# Nanobody variants against a bacterial four-helix bundle protein

## The starting design

The starting design is a nanobody (VHH) that sits against the helices of a bacterial four-helix bundle protein. All structures and binding effects described here are computed, and none has been measured.

Target sequence: MNYQSYKDLDIYKKAHKLAIEIHELSFKLPKFEMYEEGNQIRRSSKSVTSNIVEGFGRRRYKAEFVRFLTYSLASCDETRDHLDTLFETKSLKDKDKHGYFCEEYDHLGEMITNFIKSVELGHKTRIEDRVVNHKFLEGLWLKK

Starting nanobody: EVQLVESGGGLVQAGGSLRLSCVASGIISSSRTVAWYRQPPGNERDWVATIIRRLKLYADSVKGRFTVSRDNAKNTLYLQMNSLEPEDTATYYCWDIKSHIWGQGTLVTVSS

Structure prediction before any mutation:
């Protein structure tokens, strides 16, 4: 498998999976949420993935890659906030689903944070070995 | 709706220091991410610094001279600018990444 696709990134895989799950969750919310916070959480969760993809496409330029990864992390935090708001307003009543998504987005946020740090330093850390190939990051960085 | 208000700009001699503040108001998110940009006279806005979670990120031109920090209790982002150079002359803006809202800007002029 070639490490030159955004689909090889663990942050992409997790973000993409969660975006699909949020999409499905949003249709189980009260109907008014379809066009309100249900819509907003669909957009923010999909923005996590789209910003990873856009940053990857610009990965030759460190500053551009980091910029879009920062947008992705901000969207991750926005999605996390939507989950709490949906739960606190009782539109999302299922405590187990709320707990699951909050834990998953907290973990995704830490993964993106660590990935940004790795790109900034131009090094692959051992924590991120399963997420990004060390040679791949060094190649991107050196070509900058 | 979020509003961003920058302050702390002014005239300073080269080698001097200034501290800029960006106060966020309106509907407050627990994880607000704000960045600093600057627009030199007659030029486009350039990214300066971002603080997100524990990460502090800087443009190469300001590394070692500028420090970004945040006080979450006050919803305030700070930019400490040291060893200022005439090339740092610009209108400084804060930018909310989520809402895409800019502040009004605060002018920094660095004289030789």
């Amino acid at each position: 498998m070639n490490y030159q696709s955004y689909k090889d990134l663990d942050i992409y895989k997790k973000a993409h999976k969660l975006a699909i799950e949020i999409h499905e969750l949003s249709f189980k919310l009260p109907k008014f949420e379809m066009y309100e916070e249900g819509n907003q959480i669909r957009r923010s969760s999909k923005s996590v993935t789209s910003n990873i993809v856009e940053g990857f496409g610009r990965r030759r330029y460190k500053a551009e890659f980091v910029r879009f990864l920062t947008y992705s992390l901000a969207s991750c935090d926005e999605t996390r906030d939507h989950l709490d708001t949906l739960f606190e307003t009782k539109s999302l009543k299922d405590k187990d689903k709320h707990g699951y998504f909050c834990e998953e987005y907290d973990h995704l946020g830490e993964m993106i944070t660590n990935f940004i740090k790795s790109v900034e330093l131009g090094h692959k850390t051992r924590i991120e070995d399963r997420v990004v190939n060390h040679k791949f990051l060094e190649g991107l960085w050196l070509k900058k | 709706e979020v509003q961003l208000v920058e302050s702390g700009g002014g005239l300073v001699q080269a080698g001097g220091s200034l501290r800029l503040s960006c106060v966020a108001s309106g509907i407050i998110s627990s994880s607000r991410t704000v960045a600093w940009y600057r627009q030199p006279p007659g030029n486009e806005r350039d990214w300066v610094a971002t603080i997100i979670r524990r990460l502090k990120l800087y443009a190469d031109s300001v590394k070692g001279r500028f420090t970004v920090s945040r006080d979450n209790a006050k919803n305030t982002l700070y930019l400490q600018m040291n060893s200022l150079e005439p090339e740092d002359t610009a209108t400084y803006y804060c930018w909310d990444i989520k809402s895409h809202i800019w502040g009004q800007g605060t002018l920094v002029t660095v004289s030789s």

Residues are numbered sequentially along each chain, not by an antibody scheme.

CDR2 supplies most of the interface. Its Ile52 rests on the target's Thr70, Leu73 and Ala74, while Leu55 and Leu57 cover the target's Thr113, Ile116 and Glu120. The binder's Arg53 forms salt bridges with the target's Asp77 and Glu110. Its neighbor Arg54 also pairs with Glu110 but lies near the target's like-charged Lys117. From CDR3, Ile97 meets the target's Tyr71 and Ala74, and Lys98 lies against its Glu78.

## L57V and K98R

Together, L57V and K98R are predicted to strengthen binding. In CDR2, the shorter Val57 trades the target's Ile116 and Glu120 for Val66 and Thr70. In CDR3, Arg98 adds salt bridges to the target's Glu78 and Asp81, an acidic patch suited to its broad guanidinium group.

Elsewhere, the binder's Tyr37 gains hydrogen bonds to the target's Arg67 and Tyr71, while its Arg54 loses contact with Thr113 and Asn114. Either edit could explain the gain, and both enter the working design.

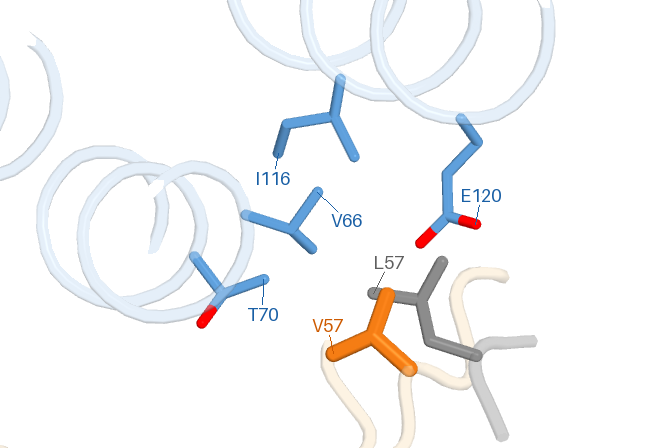
L57V, with the old side chain in gray, the new one in orange and the target's Val66, Thr70, Ile116 and Glu120 in blue. The close-ups each come from a single predicted structure, whose polar contacts are dashed; some don't hold up in repeat predictions, and the text doesn't count them.

## Y58H

Y58H leaves predicted binding about the same. The CDR2 tyrosine only grazes the target's Ala63, and histidine makes no lasting contact, so there is probably little to lose here. Tyr58 stays.

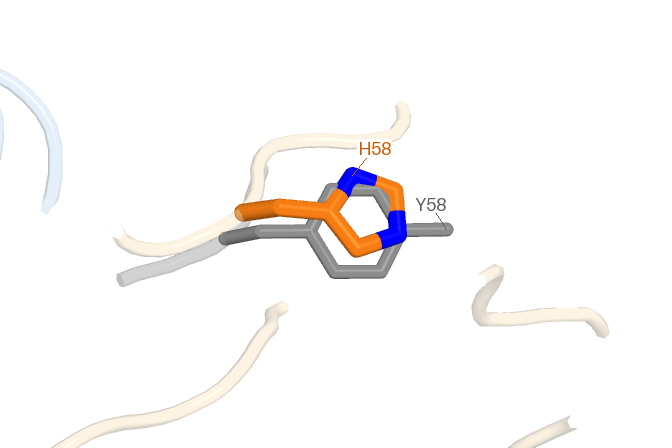
Y58H, with no target residue near enough to draw.

## S30N, T33I and I52A

The variant with S30N, T33I and I52A underperforms badly in silico. It cannot be placed reliably on the target and is dropped. Alanine is too short to cover the target's Thr70, Leu73 and Ala74 as Ile52 does, which is a plausible cause. In CDR1, a bulkier residue 33 might also crowd the target's Ala74, whereas Ser30 is peripheral.

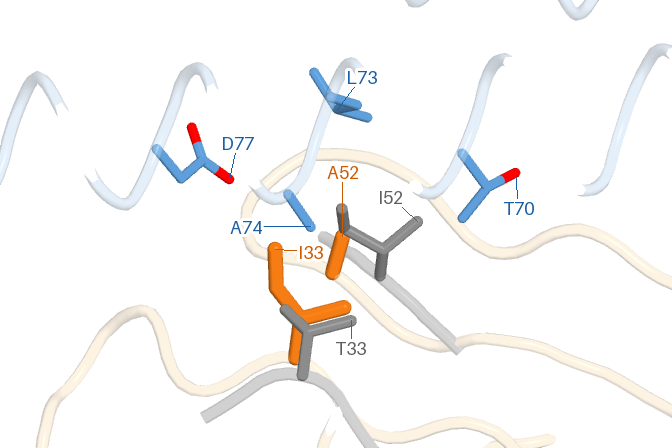
I52A and T33I beside the target's Thr70, Leu73, Ala74 and Asp77.

## R54P

R54P is expected to reduce affinity. In the working design, Arg54 no longer holds a steady contact with the target, and proline makes none either, so contacts do not explain the loss. Proline may restrict the CDR2 backbone unfavorably. It is not kept.

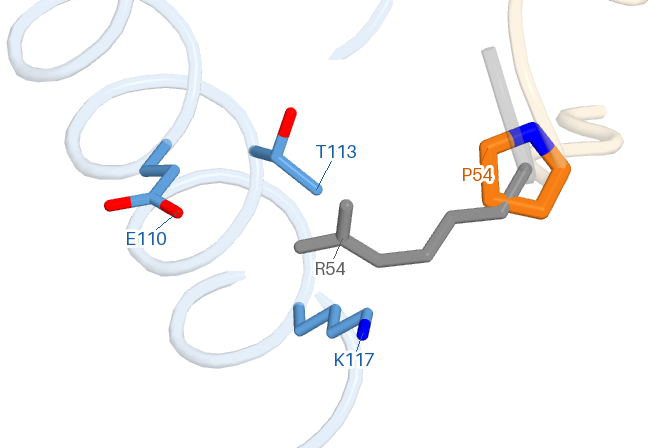
R54P near the target's Glu110, Thr113 and Lys117.

## R54D

At the same position, R54D is predicted to strengthen binding. Aspartate forms a salt bridge with the target's Lys117, replacing an unengaged positive side chain with a complementary negative one. Since proline also removes the positive charge without helping, the new pairing is the likelier source of the gain. Asp54 joins the working design.

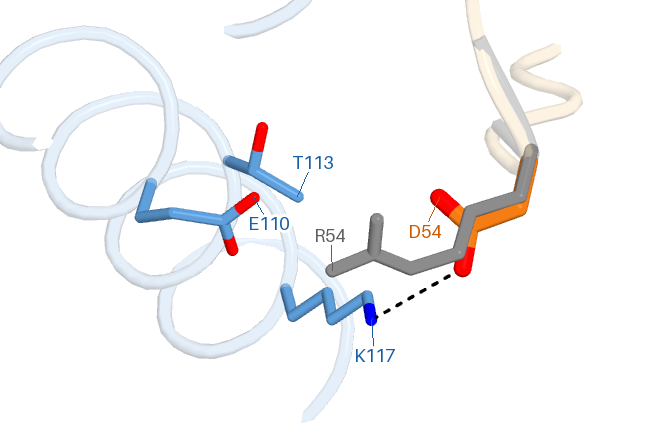
R54D with the target's Glu110, Thr113 and Lys117.

## I28P, T33S and H100K

The combination of I28P, T33S and H100K outperforms the working design in silico. Position 28 in CDR1 and position 100 in CDR3 have no stable target contact before or after, and Ser33 only brushes the target's Ala74, on which threonine rests. These contacts offer no explanation, though loop shape might play a part. All three edits are carried forward.

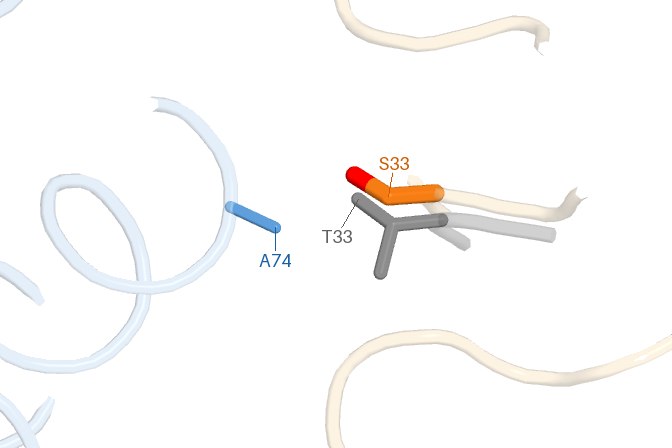
T33S next to the target's Ala74.

## S33T, I52V and R53F

S33T, I52V and R53F together are expected to reduce affinity sharply. Thr33 regains the target's Ala74, but Val52, a carbon shorter than isoleucine, keeps only Leu73 and gives up Thr70 and Ala74. Phe53 lies against the target's Leu73 and Asp77 with no charge to offer the aspartate, and the binder's Leu55 slips off Thr113. Thinner packing and the lost salt bridge could both contribute. The edits are discarded.

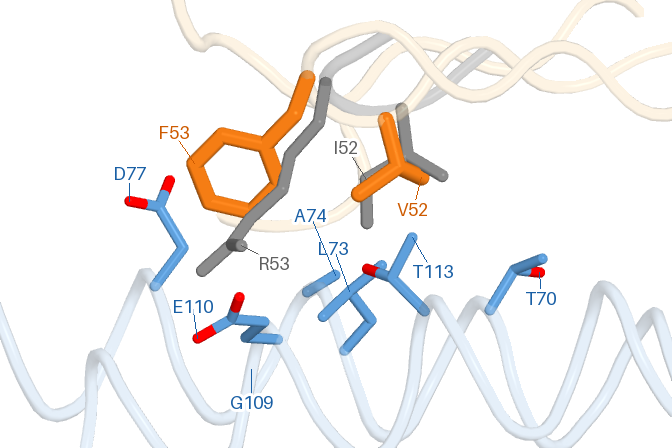
R53F and I52V among the target's Thr70, Leu73, Ala74, Asp77, Gly109, Glu110 and Thr113.

## V57F, A59L and R98G

With V57F, A59L and R98G, binding is predicted to weaken greatly. Phe57 reaches beyond the target's Val66 to Thr70, Ile116 and Glu120, but the binder's Trp47, Thr50 and Leu55 lose their packing on Ala63, Thr70 and Ile116, respectively. The ring may be displacing its neighbors. Gly98 forfeits the salt bridge to the target's Asp81, and Leu59 loses alanine's faint contact with Ala63. None is kept.

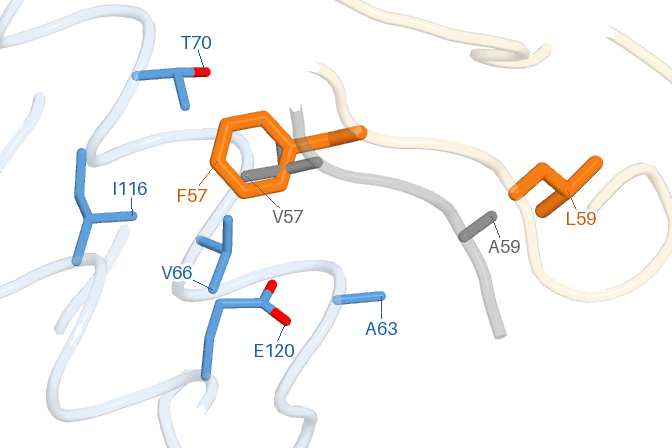
V57F and A59L by the target's Ala63, Val66, Thr70, Ile116 and Glu120.

## R53K and D54N

Pairing R53K with D54N yields a variant that underperforms severely in silico. Its position on the target is uncertain, and it is set aside. Both edits look conservative, yet each alters a salt bridge. Lysine is shorter than arginine and may pair less well with the target's Asp77, while asparagine lacks the charge that complements the target's Lys117.

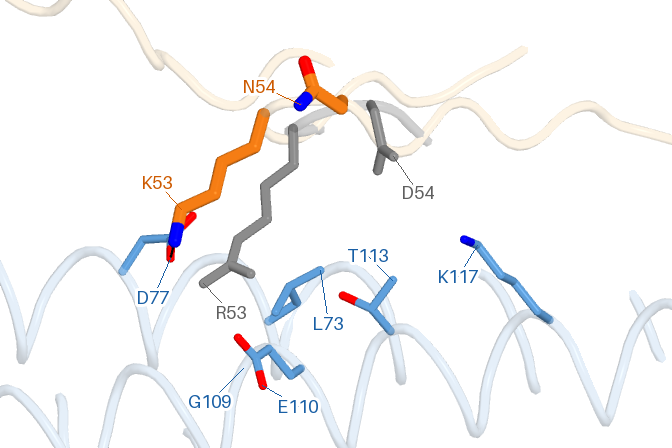
R53K and D54N with the target's Leu73, Asp77, Gly109, Glu110, Thr113 and Lys117.

## V57I, A59N and R98P

A large drop in affinity is expected from V57I, A59N and R98P. Ile57 keeps the target's Val66 and adds Glu120, while Asn59 makes no persistent contact. Pro98 scarcely reaches the target's Glu78 and cannot pair with Asp81. It may also distort CDR3, making it a likely contributor. The working design is unchanged.

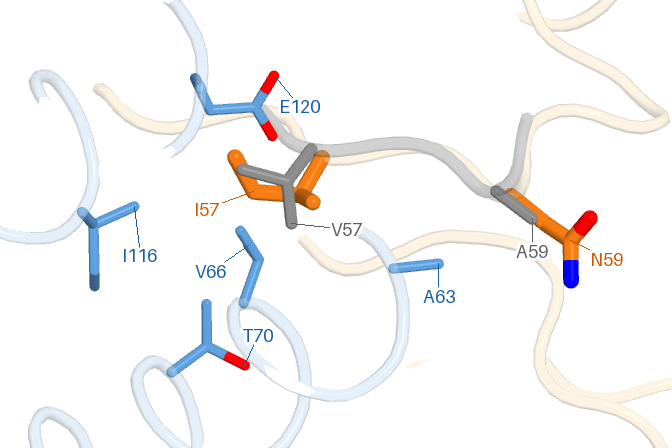
V57I and A59N near the target's Ala63, Val66, Thr70, Ile116 and Glu120.

## P28V, R32L and V34I

P28V, R32L and V34I have no clear effect on predicted affinity. None of these CDR1 positions steadily engages the target with either side chain, which may explain the tolerance. The edits are not adopted.

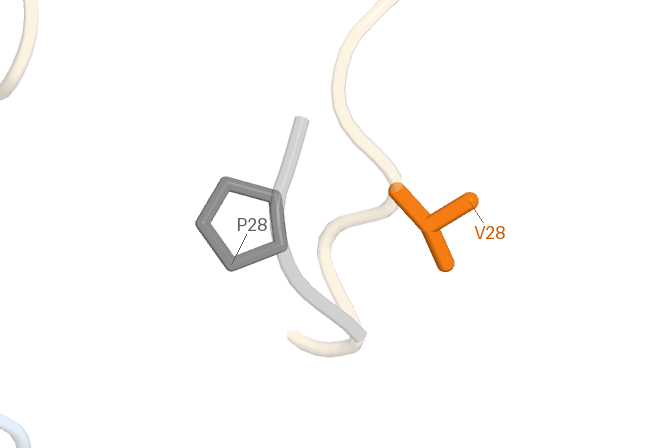
P28V, with the old binder laid onto the new pose and no target residue close enough to show.

## R53Y and W95F

R53Y with W95F is predicted to weaken binding drastically. No dependable pose emerges, and neither edit is retained. Tyrosine cannot replace the charge that Arg53 presents to the target's Asp77. In CDR3, phenylalanine offers a smaller ring than Trp95 to the target's Tyr71. Either change could matter.

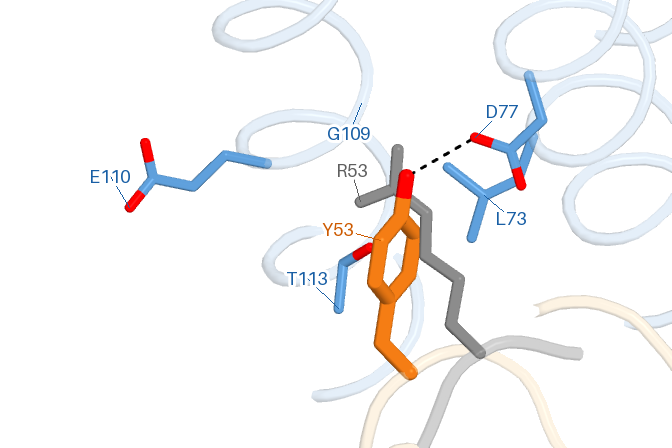
R53Y beside the target's Leu73, Asp77, Gly109, Glu110 and Thr113.

## T50S, I52Y and L55H

The CDR2 variant T50S, I52Y and L55H underperforms by a wide margin in silico. Its placement is unreliable, so the causes can only be inferred. Ser50 lacks a methyl group to set against the target's Thr70, and Tyr52 may be too large for the patch around Leu73 and Ala74. His55 brings a polar ring to where leucine covers the target's Thr113, Ile116 and Lys117. All three are dropped.

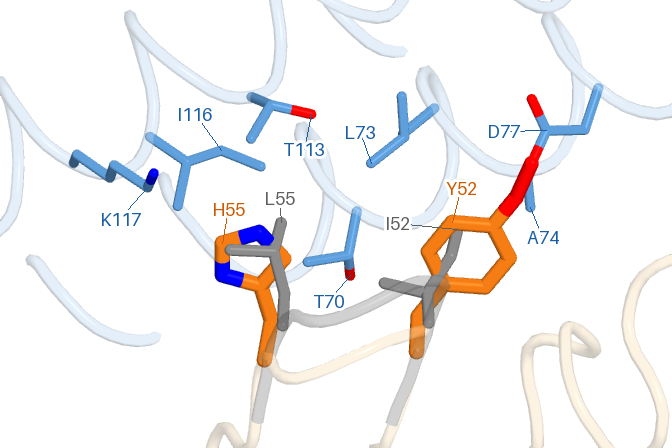
I52Y and L55H with the target's Thr70, Leu73, Ala74, Asp77, Thr113, Ile116 and Lys117.

## K56E and V57L

K56E and V57L are expected to reduce affinity. CDR2 position 56 has no regular target contact with either charge, while Leu57 leaves the target's Val66 for Glu120. The nanobody shifts, and its framework loses the Tyr37 hydrogen bonds and the packing of Trp47 on the target's Ala63. Those hydrogen bonds first appeared alongside Val57, suggesting that valine helps the framework settle, though the charge reversal may also matter. Lys56 and Val57 stay.

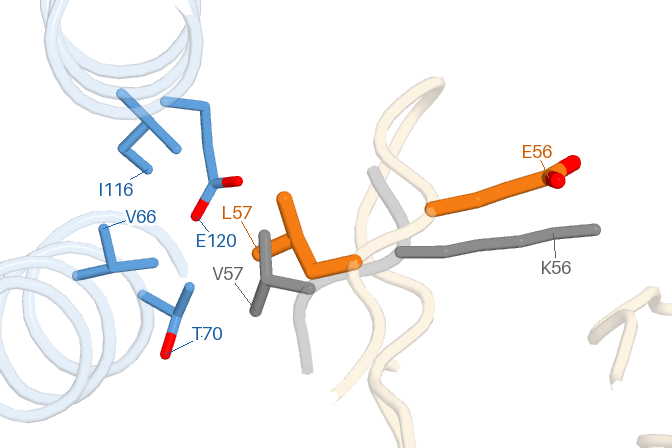
V57L and K56E near the target's Val66, Thr70, Ile116 and Glu120.

## T50I

On its own, T50I is predicted to weaken binding. Isoleucine keeps the contact with the target's Thr70 and also presses on Arg67, whose hydrogen bond to the binder's Tyr37 disappears. The extra bulk seems to cost a polar interaction worth more than the added packing. Thr50 remains.

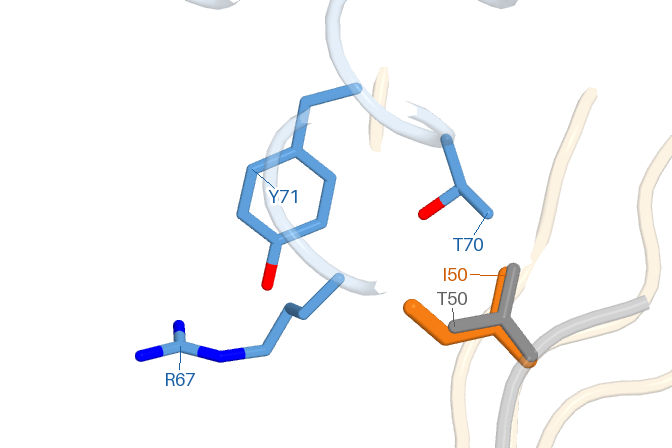
T50I against the target's Arg67, Thr70 and Tyr71.

## V57I and R98I

Combined, V57I and R98I underperform in silico. Ile57 again touches the target's Val66 and Glu120, while the binder's Thr50 comes away from Thr70. Ile98 lies on the target's Ala74 and Glu78 but has no charge for Asp81, and a nonpolar side chain probably suits this acidic patch poorly. Neither edit is carried forward.

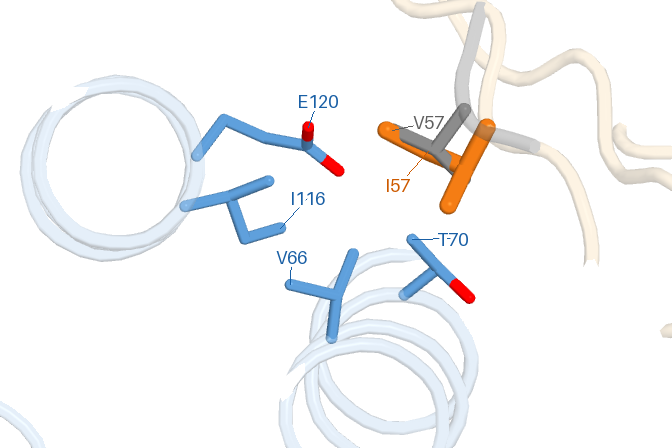
V57I with the target's Val66, Thr70, Ile116 and Glu120.

## I97V

I97V performs about as well as the working design in silico. Valine still reaches the target's Tyr71 and Ala74, so the extra carbon appears dispensable, although the binder's Thr50 loses its contact with Thr70. Ile97 is retained.

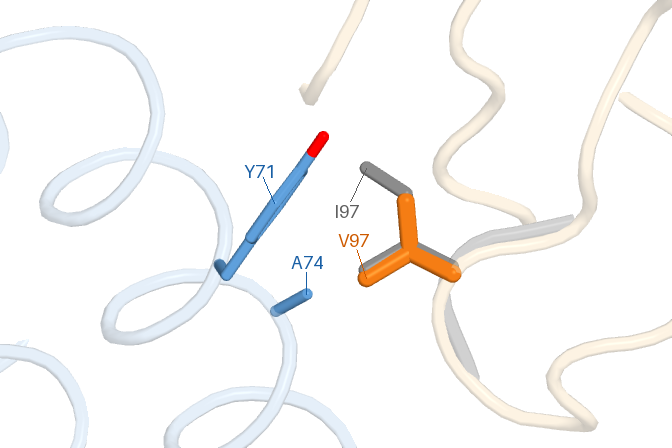
I97V against the target's Tyr71 and Ala74.

## R53L

R53L alone is expected to reduce affinity steeply. No credible pose is found, and Arg53 stays. Arginine lays its stem along the target's Leu73 and Gly109 and pairs its charged tip with Asp77. Leucine has neither the reach nor the charge. This single edit suggests that losing Arg53 could also account for much of the decline in the variants carrying Phe, Lys or Tyr here.

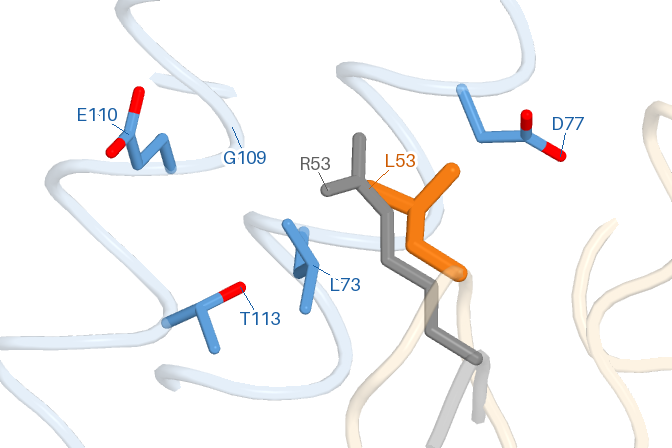
R53L near the target's Leu73, Asp77, Gly109, Glu110 and Thr113.

## The final design

The best design carries I28P, T33S, R54D, L57V, K98R and H100K. It far outperforms the starting design in silico, and its predicted interface is moderately confident.

Final nanobody: EVQLVESGGGLVQAGGSLRLSCVASGIPSSSRSVAWYRQPPGNERDWVATIIRDLKVYADSVKGRFTVSRDNAKNTLYLQMNSLEPEDTATYYCWDIRSKIWGQGTLVTVSS

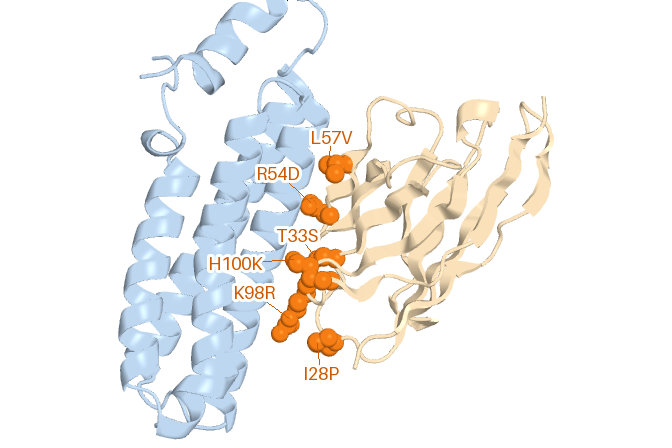
The whole final complex, with the target in pale blue, the binder in pale orange and side chains that differ from the start as orange spheres.

## What this target wants from a binder

The predictions favor a CDR2 that combines matched charges with close-fitting aliphatic side chains. Single edits support arginine at binder position 53, facing the target's Asp77, and aspartate at 54, facing its Lys117. Combined edits suggest, less firmly, Ile52 on the target's Thr70, Leu73 and Ala74, Leu55 on its Thr113 and Ile116, and a compact Val57 on its Val66.

In CDR3, the modelled preference is for Arg98 at the target's Glu78 and Asp81, with Trp95 and either isoleucine or valine at 97 against its Tyr71. Threonine at binder position 50 appears to leave room for the framework's Tyr37 and Trp47 to meet the target's Arg67.

The predictions argue against replacing Arg53, putting proline at 54, removing the charge at 98, resizing Ile52 or adding bulk at 50 or 57. Larger side chains can touch more of this target and still lower predicted affinity, apparently by disturbing the contacts around them.